The binder covers a patch of phosphoribosylglycinamide formyltransferase from Planctomycetota where the two ends of the enzyme's chain meet a loop bearing a pair of aspartates. Arginines lie beside that loop, and the last helix and nearby strands contribute hydrophobic side chains. The binder is a nanobody. All structures and binding outcomes described here come from computation, not from measurement.

Target sequence: MSDASSLRLVVLLSGSGRTLENLLEAIAAGRLPARVVAVVSSRPDVRGVAIATRAGLPVHVLPPAGRAVEDWSSAIFAVCRTADADLVVMAGFLHLVRIPADFAGRVVNIHPSLLPAFGGRGFHGMHVHRAVLDRGCTVSGCTVHLVDDEYDHGRILLQETVPVLPDDTPESLAARVFAAECRALPEAIRRIATPHS

Starting nanobody: DVQLVESGGGLVQAGGSLRLSCAASGFTVNEYVMYWGRQAPGKGREWVSGIFPSGSVKAYAKSVKGRFTISRDNAKNTLYLQMNNLKPEDTALYYCARRKDSDGGIRYWGQGTQVTVSS

The predicted pose of the binder on its target:
């Protein structure tokens, strides 16, 4: 396959960059026919920025402070447009954005629950896993979905389940869910990128 | 050589329908993100719709969602845009496109096909 047929990804992140790191590993291993062509971080001094810099990727730090969401979103998507992104991947990105017309239907997110459960405002990170355990769920997982202008409401592309075990803590459940995320997100993108026979 | 040839445009009354075609040669259409754009007189190019290689993920600009449907026929190496409930603001030169190279920025596109919607 020519390099021109690989999907061009821009990754948006706010923190550790574990999801970016996993995508880069999948690409390097030949499991994902894609390229990360730029990274946008909402925060300057986070591990995700260091990962992107070490990988030789263009990094854009665009903090939201002091900006209307429309103006800030415009700056983010100007980066995506300049990088000629096919797909924008929100990967530990903690903010609502206004998606411009030319990126409608081309923004994906991974969420650490089986949406529609435990989604929406305030459900991020460890809060999700704690809520799953507090409610007594026996199954959890992750969801890859398209993003619209509302938290966690876009079309679902792929879900992967994990069991909730009797002695789980939020931390042990989070680790099991993250392992599922590491499988689900590259697979969802691979399915988008691959013609079916 | 990569070529894209659009057809199916014309004059249509508001509320009407047209189906645009984009015949591709020099590459296999289902191996690329393919999309339609349009350019109204005196305006810049506007992205309209795209289809990913899987064929299962399609995207539409908000202004056309629910009215336009992108599709392709892989056997004919052809991309389509079904346009329903056309409005005067849909009047434009419509073109299909793909990325030229992996380094970005430059695209192949056809000469376009004119769609004119009268009130």

Residues are numbered sequentially along each chain, not by an antibody scheme. In the starting model, the binder's CDR2 rests Phe52 against the target's Leu7, Asp86, Leu87, Arg106 and Ile192. From CDR3, Arg99 forms salt bridges with the target's Asp84 and Asp86, while CDR1 touches both ends of the target chain. Each mutant is compared with its parent, the best design up to that point, and every substitution is in the binder.

The first mutant changes Lys100 to Glu, at a CDR3 position with no steady target contact. The modelled interaction gets much weaker, and the binder can no longer be placed reliably. No lost contact explains this, though the charge reversal may disturb a loop that already holds two aspartates.

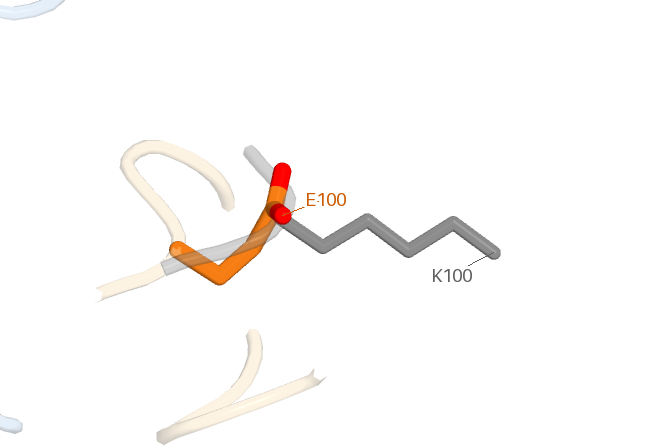
Lys100 to Glu is shown with the old side chain in gray and the new in orange; target residues, blue in other close-ups, are too distant to be drawn. In every panel, a dashed line is a polar contact in that particular model; a bond that most other predictions lack is treated as absent in the text.

In CDR2, Pro53 to Asn comes together with Ser54 to Asp. The proline lies against the target's Ala193 and Pro195. The serine touches the target's Ile192, shares a backbone-to-backbone hydrogen bond with it, and also bonds to His196. The predicted effect is strongly negative, with no dependable binding pose. Losing the rigid ring or adding a charge beside hydrophobic residues could each be responsible.

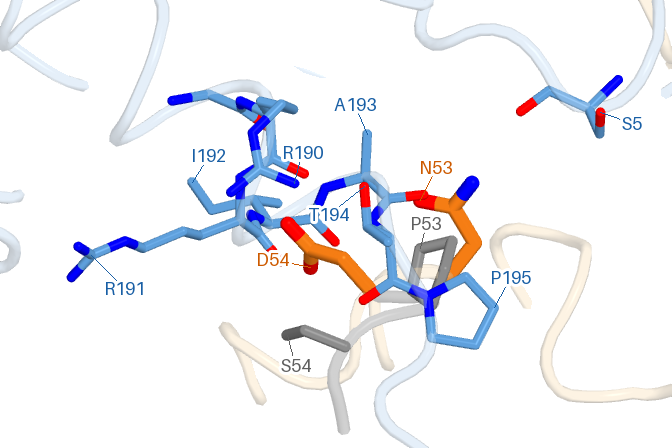
Pro53 to Asn and Ser54 to Asp are laid onto the parent's pose, near target residues Ile192, Ala193 and Pro195.

Glu31 to Gln removes the charge from a CDR1 residue that grazes the target's Ser5 and Pro195. The modelled interaction is essentially unchanged, and the parent is kept. The glutamine settles against the target's Ala4, and the charge here appears dispensable.

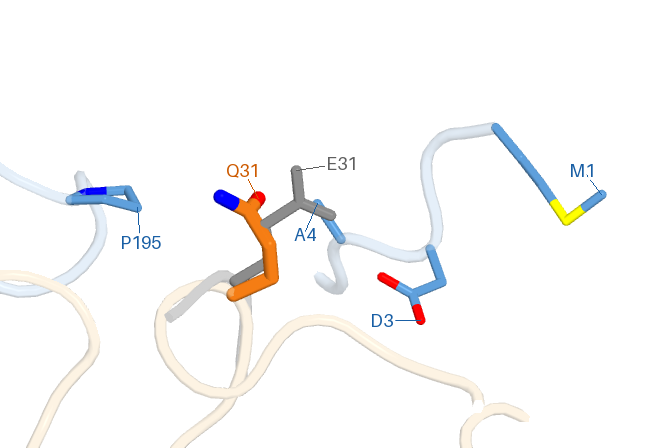
Glu31 to Gln is shown with target residues Met1, Asp3, Ala4 and Pro195.

Asp101 to Met replaces a CDR3 residue in faint contact with the target's Ala4. Predicted binding weakens sharply, and the model finds no convincing pose. So slight a contact hardly accounts for the loss; a long nonpolar side chain may favor a different loop shape.

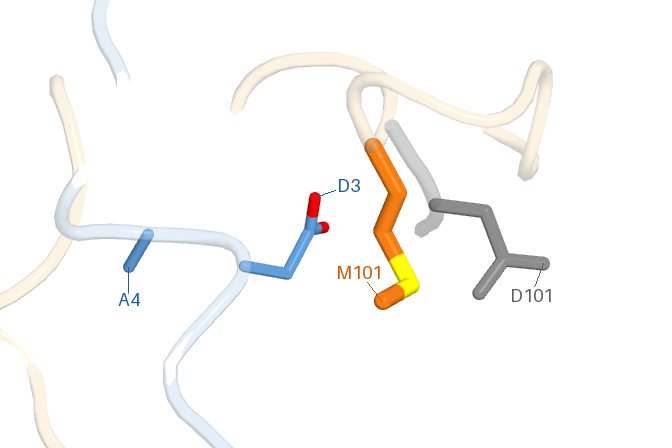
Asp101 to Met is shown beside target residues Asp3 and Ala4.

Glu31 to Leu puts a hydrophobic side chain where the glutamate skims the target's Ser5 and Pro195. The predicted effect is large and negative, leaving the binder's placement uncertain. Since glutamine is tolerated, the trouble probably lies in leucine's nonpolar, branched side chain and not in the missing charge.

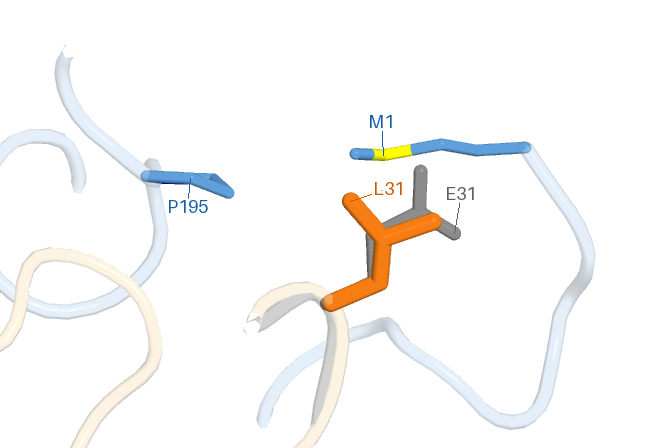
Glu31 to Leu is overlaid on the parent's pose, with target residues Met1 and Pro195.

Gly104 to Thr adds a side chain where CDR3 brushes the target's Arg8 and Asp84. The modelled interaction gets stronger, and this mutant becomes the parent. The threonine itself only grazes Asp84, but elsewhere the binder's Pro53, Ala59 and Lys62 gain contacts with the target's Thr194, Arg106 and Ala101, respectively. Lys62 loses its salt bridge to the target's Asp149, and the binder's Gly105 loses a backbone hydrogen bond to Asp84. Threonine may restrict the loop and thereby adjust how the whole binder sits.

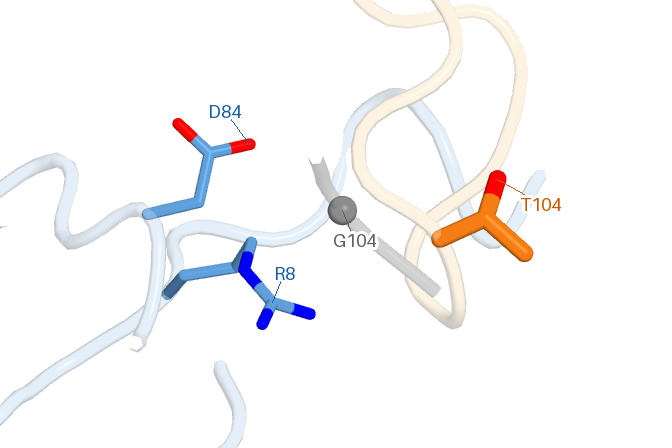
Gly104 to Thr is shown with target residues Arg8 and Asp84.

Arg98 to Val alters a CDR3 residue that only just reaches the target's Ala4. The predicted effect is negative. Valine makes no steady target contact, and the binder's Ser102 stops packing against the target's Asp3, although Lys62 regains its salt bridge. The arginine may help support the loop.

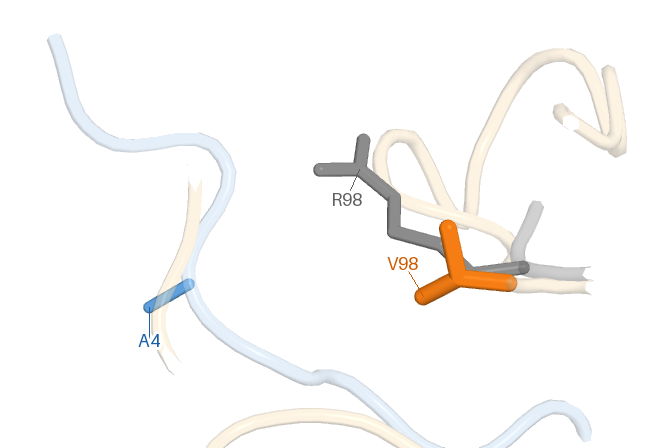
Arg98 to Val is shown near target residue Ala4.

In CDR1, Tyr32 to Ser removes a ring that rests on the target's Ala4 and Ser5. The modelled interaction gets weaker. Serine scarcely reaches either residue, and the binder's Ser102 again loses its packing against the target's Asp3. The broad ring probably helps hold the target's N-terminal segment in place.

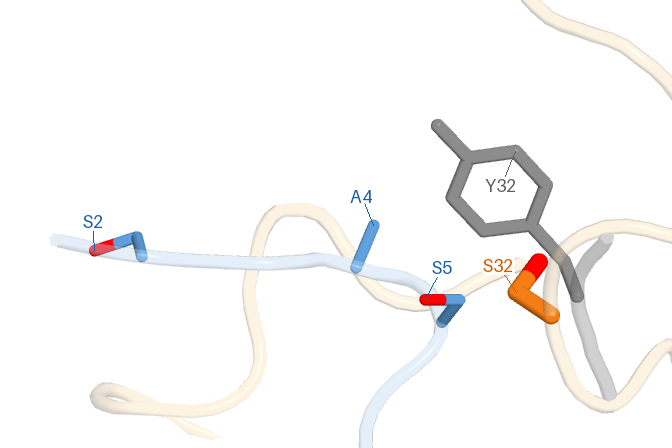
Tyr32 to Ser is shown with target residues Ser2, Ala4 and Ser5.

Asp101 to Ser and Arg107 to Tyr arrive together in CDR3. The aspartate lightly touches the target's Ala4, and the arginine forms a salt bridge with the target's Asp84. The predicted effect is positive, and both substitutions are carried forward. Ser101 remains marginal to the interface, Tyr107 both packs against Asp84 and hydrogen-bonds to it, and the binder's Lys62 recovers its salt bridge with the target's Asp149. Tyrosine may suit the site by adding surface while keeping a polar bond, but the gain cannot be assigned to either substitution alone.

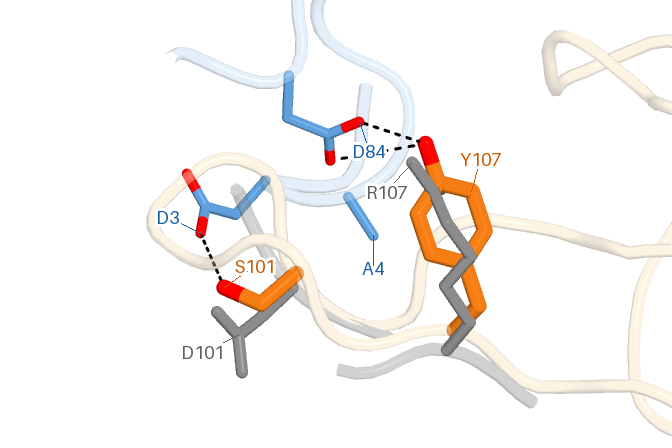
Arg107 to Tyr and Asp101 to Ser are shown with target residues Asp3, Ala4 and Asp84.

The next mutant combines Ser56 to Glu with Arg99 to Glu. The backbone of Ser56, in CDR2, hydrogen-bonds to the target's Arg155, while Arg99 bridges the target's Asp84 and Asp86 and lies against its like-charged Arg8. The modelled interaction becomes far weaker, and no reliable pose emerges. Repulsion between Glu99 and the two aspartates is the likeliest cause, although Glu56 may contribute.

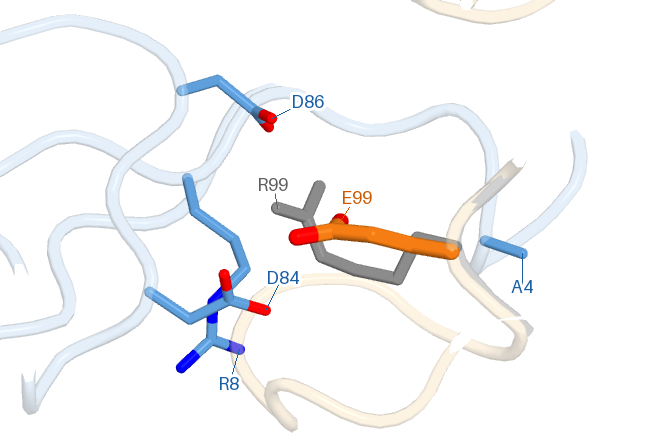
Arg99 to Glu is laid onto the parent's pose, among target residues Arg8, Asp84 and Asp86.

Thr104 to Gly and Tyr107 to Arg restore two starting residues while keeping Ser101. In the parent, the threonine grazes the target's Arg8 and Asp84, and the tyrosine lies against Asp84 and bonds to it. A strongly negative predicted effect follows. Arg107 re-forms its salt bridge, but the binder's Tyr35 loses a hydrogen bond to the target's Asp86, Tyr32 slips off the target's Ser5, and Arg99 comes close to the target's like-charged Arg106. This suggests that Thr104, Tyr107 or both matter, and that Ser101 cannot sustain the gains alone.

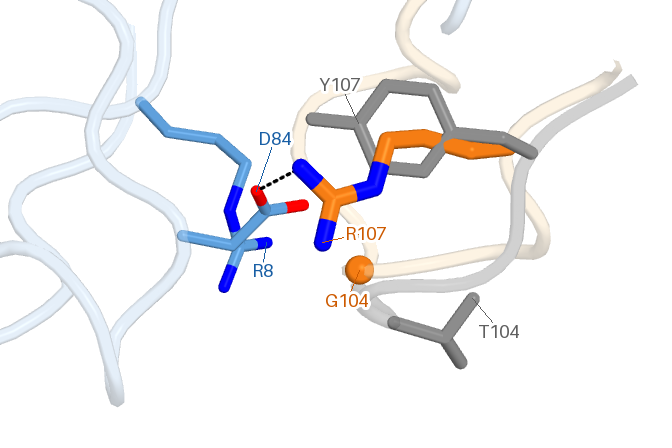
Thr104 to Gly and Tyr107 to Arg are shown with target residues Arg8 and Asp84.

Asn30 to Tyr is paired with Arg99 to Lys. The asparagine, in CDR1, contacts the target's Pro195, and the arginine engages the target's Asp84 and Asp86. Here the modelled interaction gets much weaker. Tyr30 still meets Pro195 and Lys99 keeps both salt bridges, but the binder's Tyr32, Pro53 and Ser54 lose packing with the target's Ser5, Thr194 and His196, respectively. Either the bulkier ring or lysine's smaller charged group may shift the binder away from the target's chain ends.

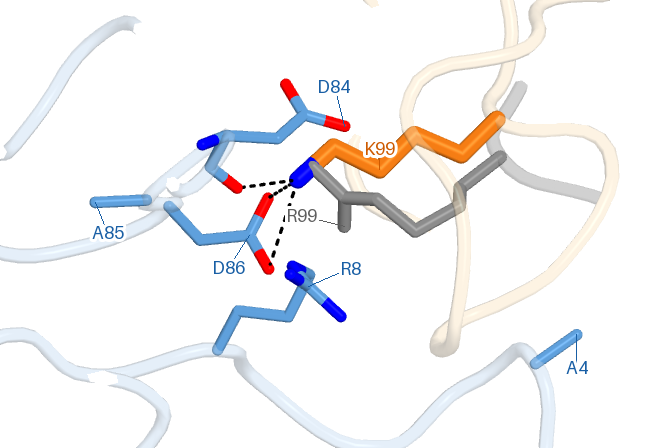
Arg99 to Lys is shown among target residues Arg8, Asp84, Ala85 and Asp86.

Glu31 to Asn shortens and neutralizes the side chain that skims the target's Ser5 and Pro195. The predicted effect is negative. The same faint contacts persist, so they offer no explanation. Taken with glutamine and leucine, the result suggests that this position prefers a side chain both long and polar.

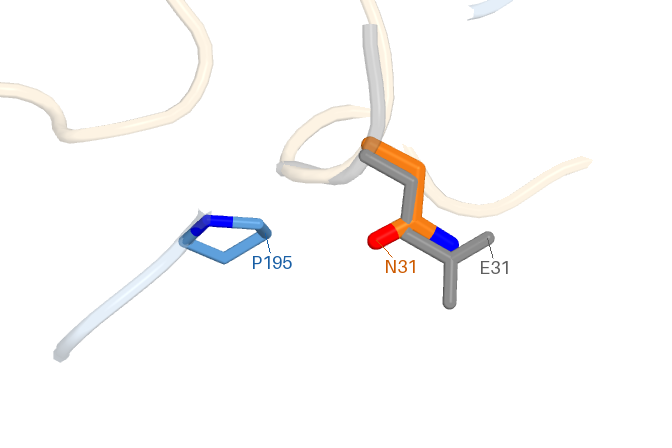
Glu31 to Asn is shown beside target residue Pro195.

Ser54 to Trp enlarges a residue that fits against the target's Ile192 and His196 and bonds to the Ile192 backbone. The modelled interaction weakens greatly, and the pose becomes unreliable. There is probably too little room for an indole ring where the two backbones approach so closely.

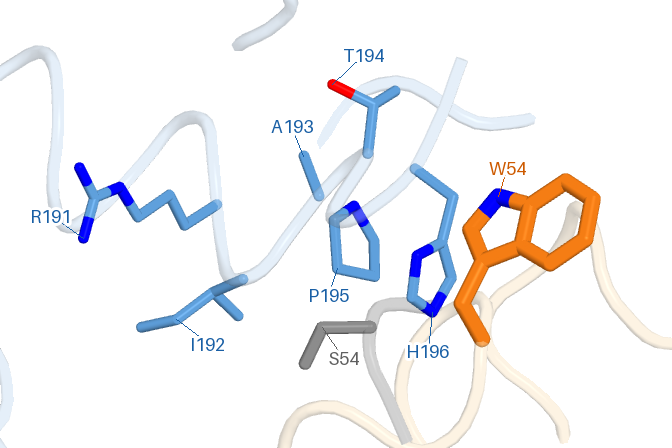
Ser54 to Trp is shown against the target stretch from Arg191 to His196.

Gly105 to Leu adds bulk at a CDR3 position in light contact with the target's Asp84. The predicted effect is heavily negative, with no trustworthy placement of the binder. Leucine may crowd the target's acidic loop, or CDR3 may need a backbone shape that glycine adopts more easily.

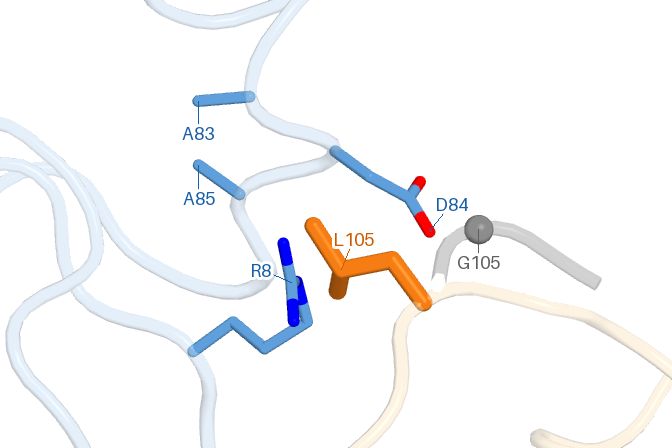
Gly105 to Leu is overlaid on the parent's pose, near target residues Arg8, Ala83, Asp84 and Ala85.

Val57 to Phe changes a CDR2 residue whose only target contact is Ile192. The modelled interaction gets stronger, and the substitution is kept. Phenylalanine retains Ile192 and also reaches the target's Leu87, Leu146 and Leu157. The binder's Phe52 gives up Leu87, and Ser56 loses its bond to the target's Arg155. Burying hydrophobic surface beyond valine's reach probably outweighs those losses.

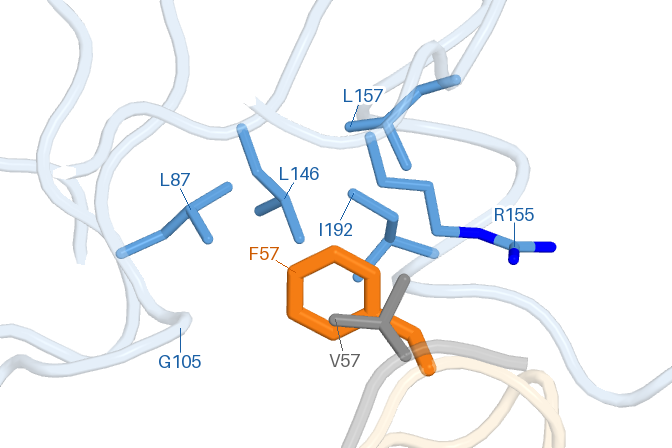
Val57 to Phe is shown with target residues Leu87, Leu146, Leu157 and Ile192.

The best design carries Val57 to Phe, Asp101 to Ser, Gly104 to Thr and Arg107 to Tyr. Its modelled interaction is far stronger than that of the starting nanobody, and its interface is predicted with confidence.

Best design: DVQLVESGGGLVQAGGSLRLSCAASGFTVNEYVMYWGRQAPGKGREWVSGIFPSGSFKAYAKSVKGRFTISRDNAKNTLYLQMNNLKPEDTALYYCARRKSSDTGIYYWGQGTQVTVSS

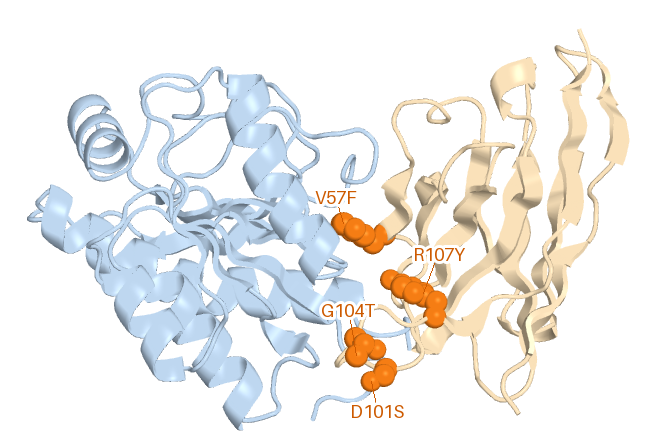
The whole complex is shown with the target in pale blue, the binder in pale orange and the substituted side chains as orange spheres.

The predictions favor a binder that covers both the hydrophobic patch around the target's Ile192 and the acidic pair Asp84 and Asp86. On the hydrophobic side, that means aromatic rings at binder positions 52 and 57, with compact Pro53 and Ser54 against the end of the target's last helix. On the acidic side, the favored arrangement has the binder's Arg99 bridging both aspartates, with hydrogen bonds from Tyr35 and Tyr107. Around these, the models prefer a binder with a ring at 32, a long polar residue at 31, a small polar one at 101, threonine at 104 and glycine at 105, and with Arg98 and Lys100 retained. They disfavor bulk at 54 or 105, nonpolar side chains at 31 or 101, and added negative charge in CDR3. Even binder residues that hardly touch this target deserve care, since several of the largest predicted losses arise there.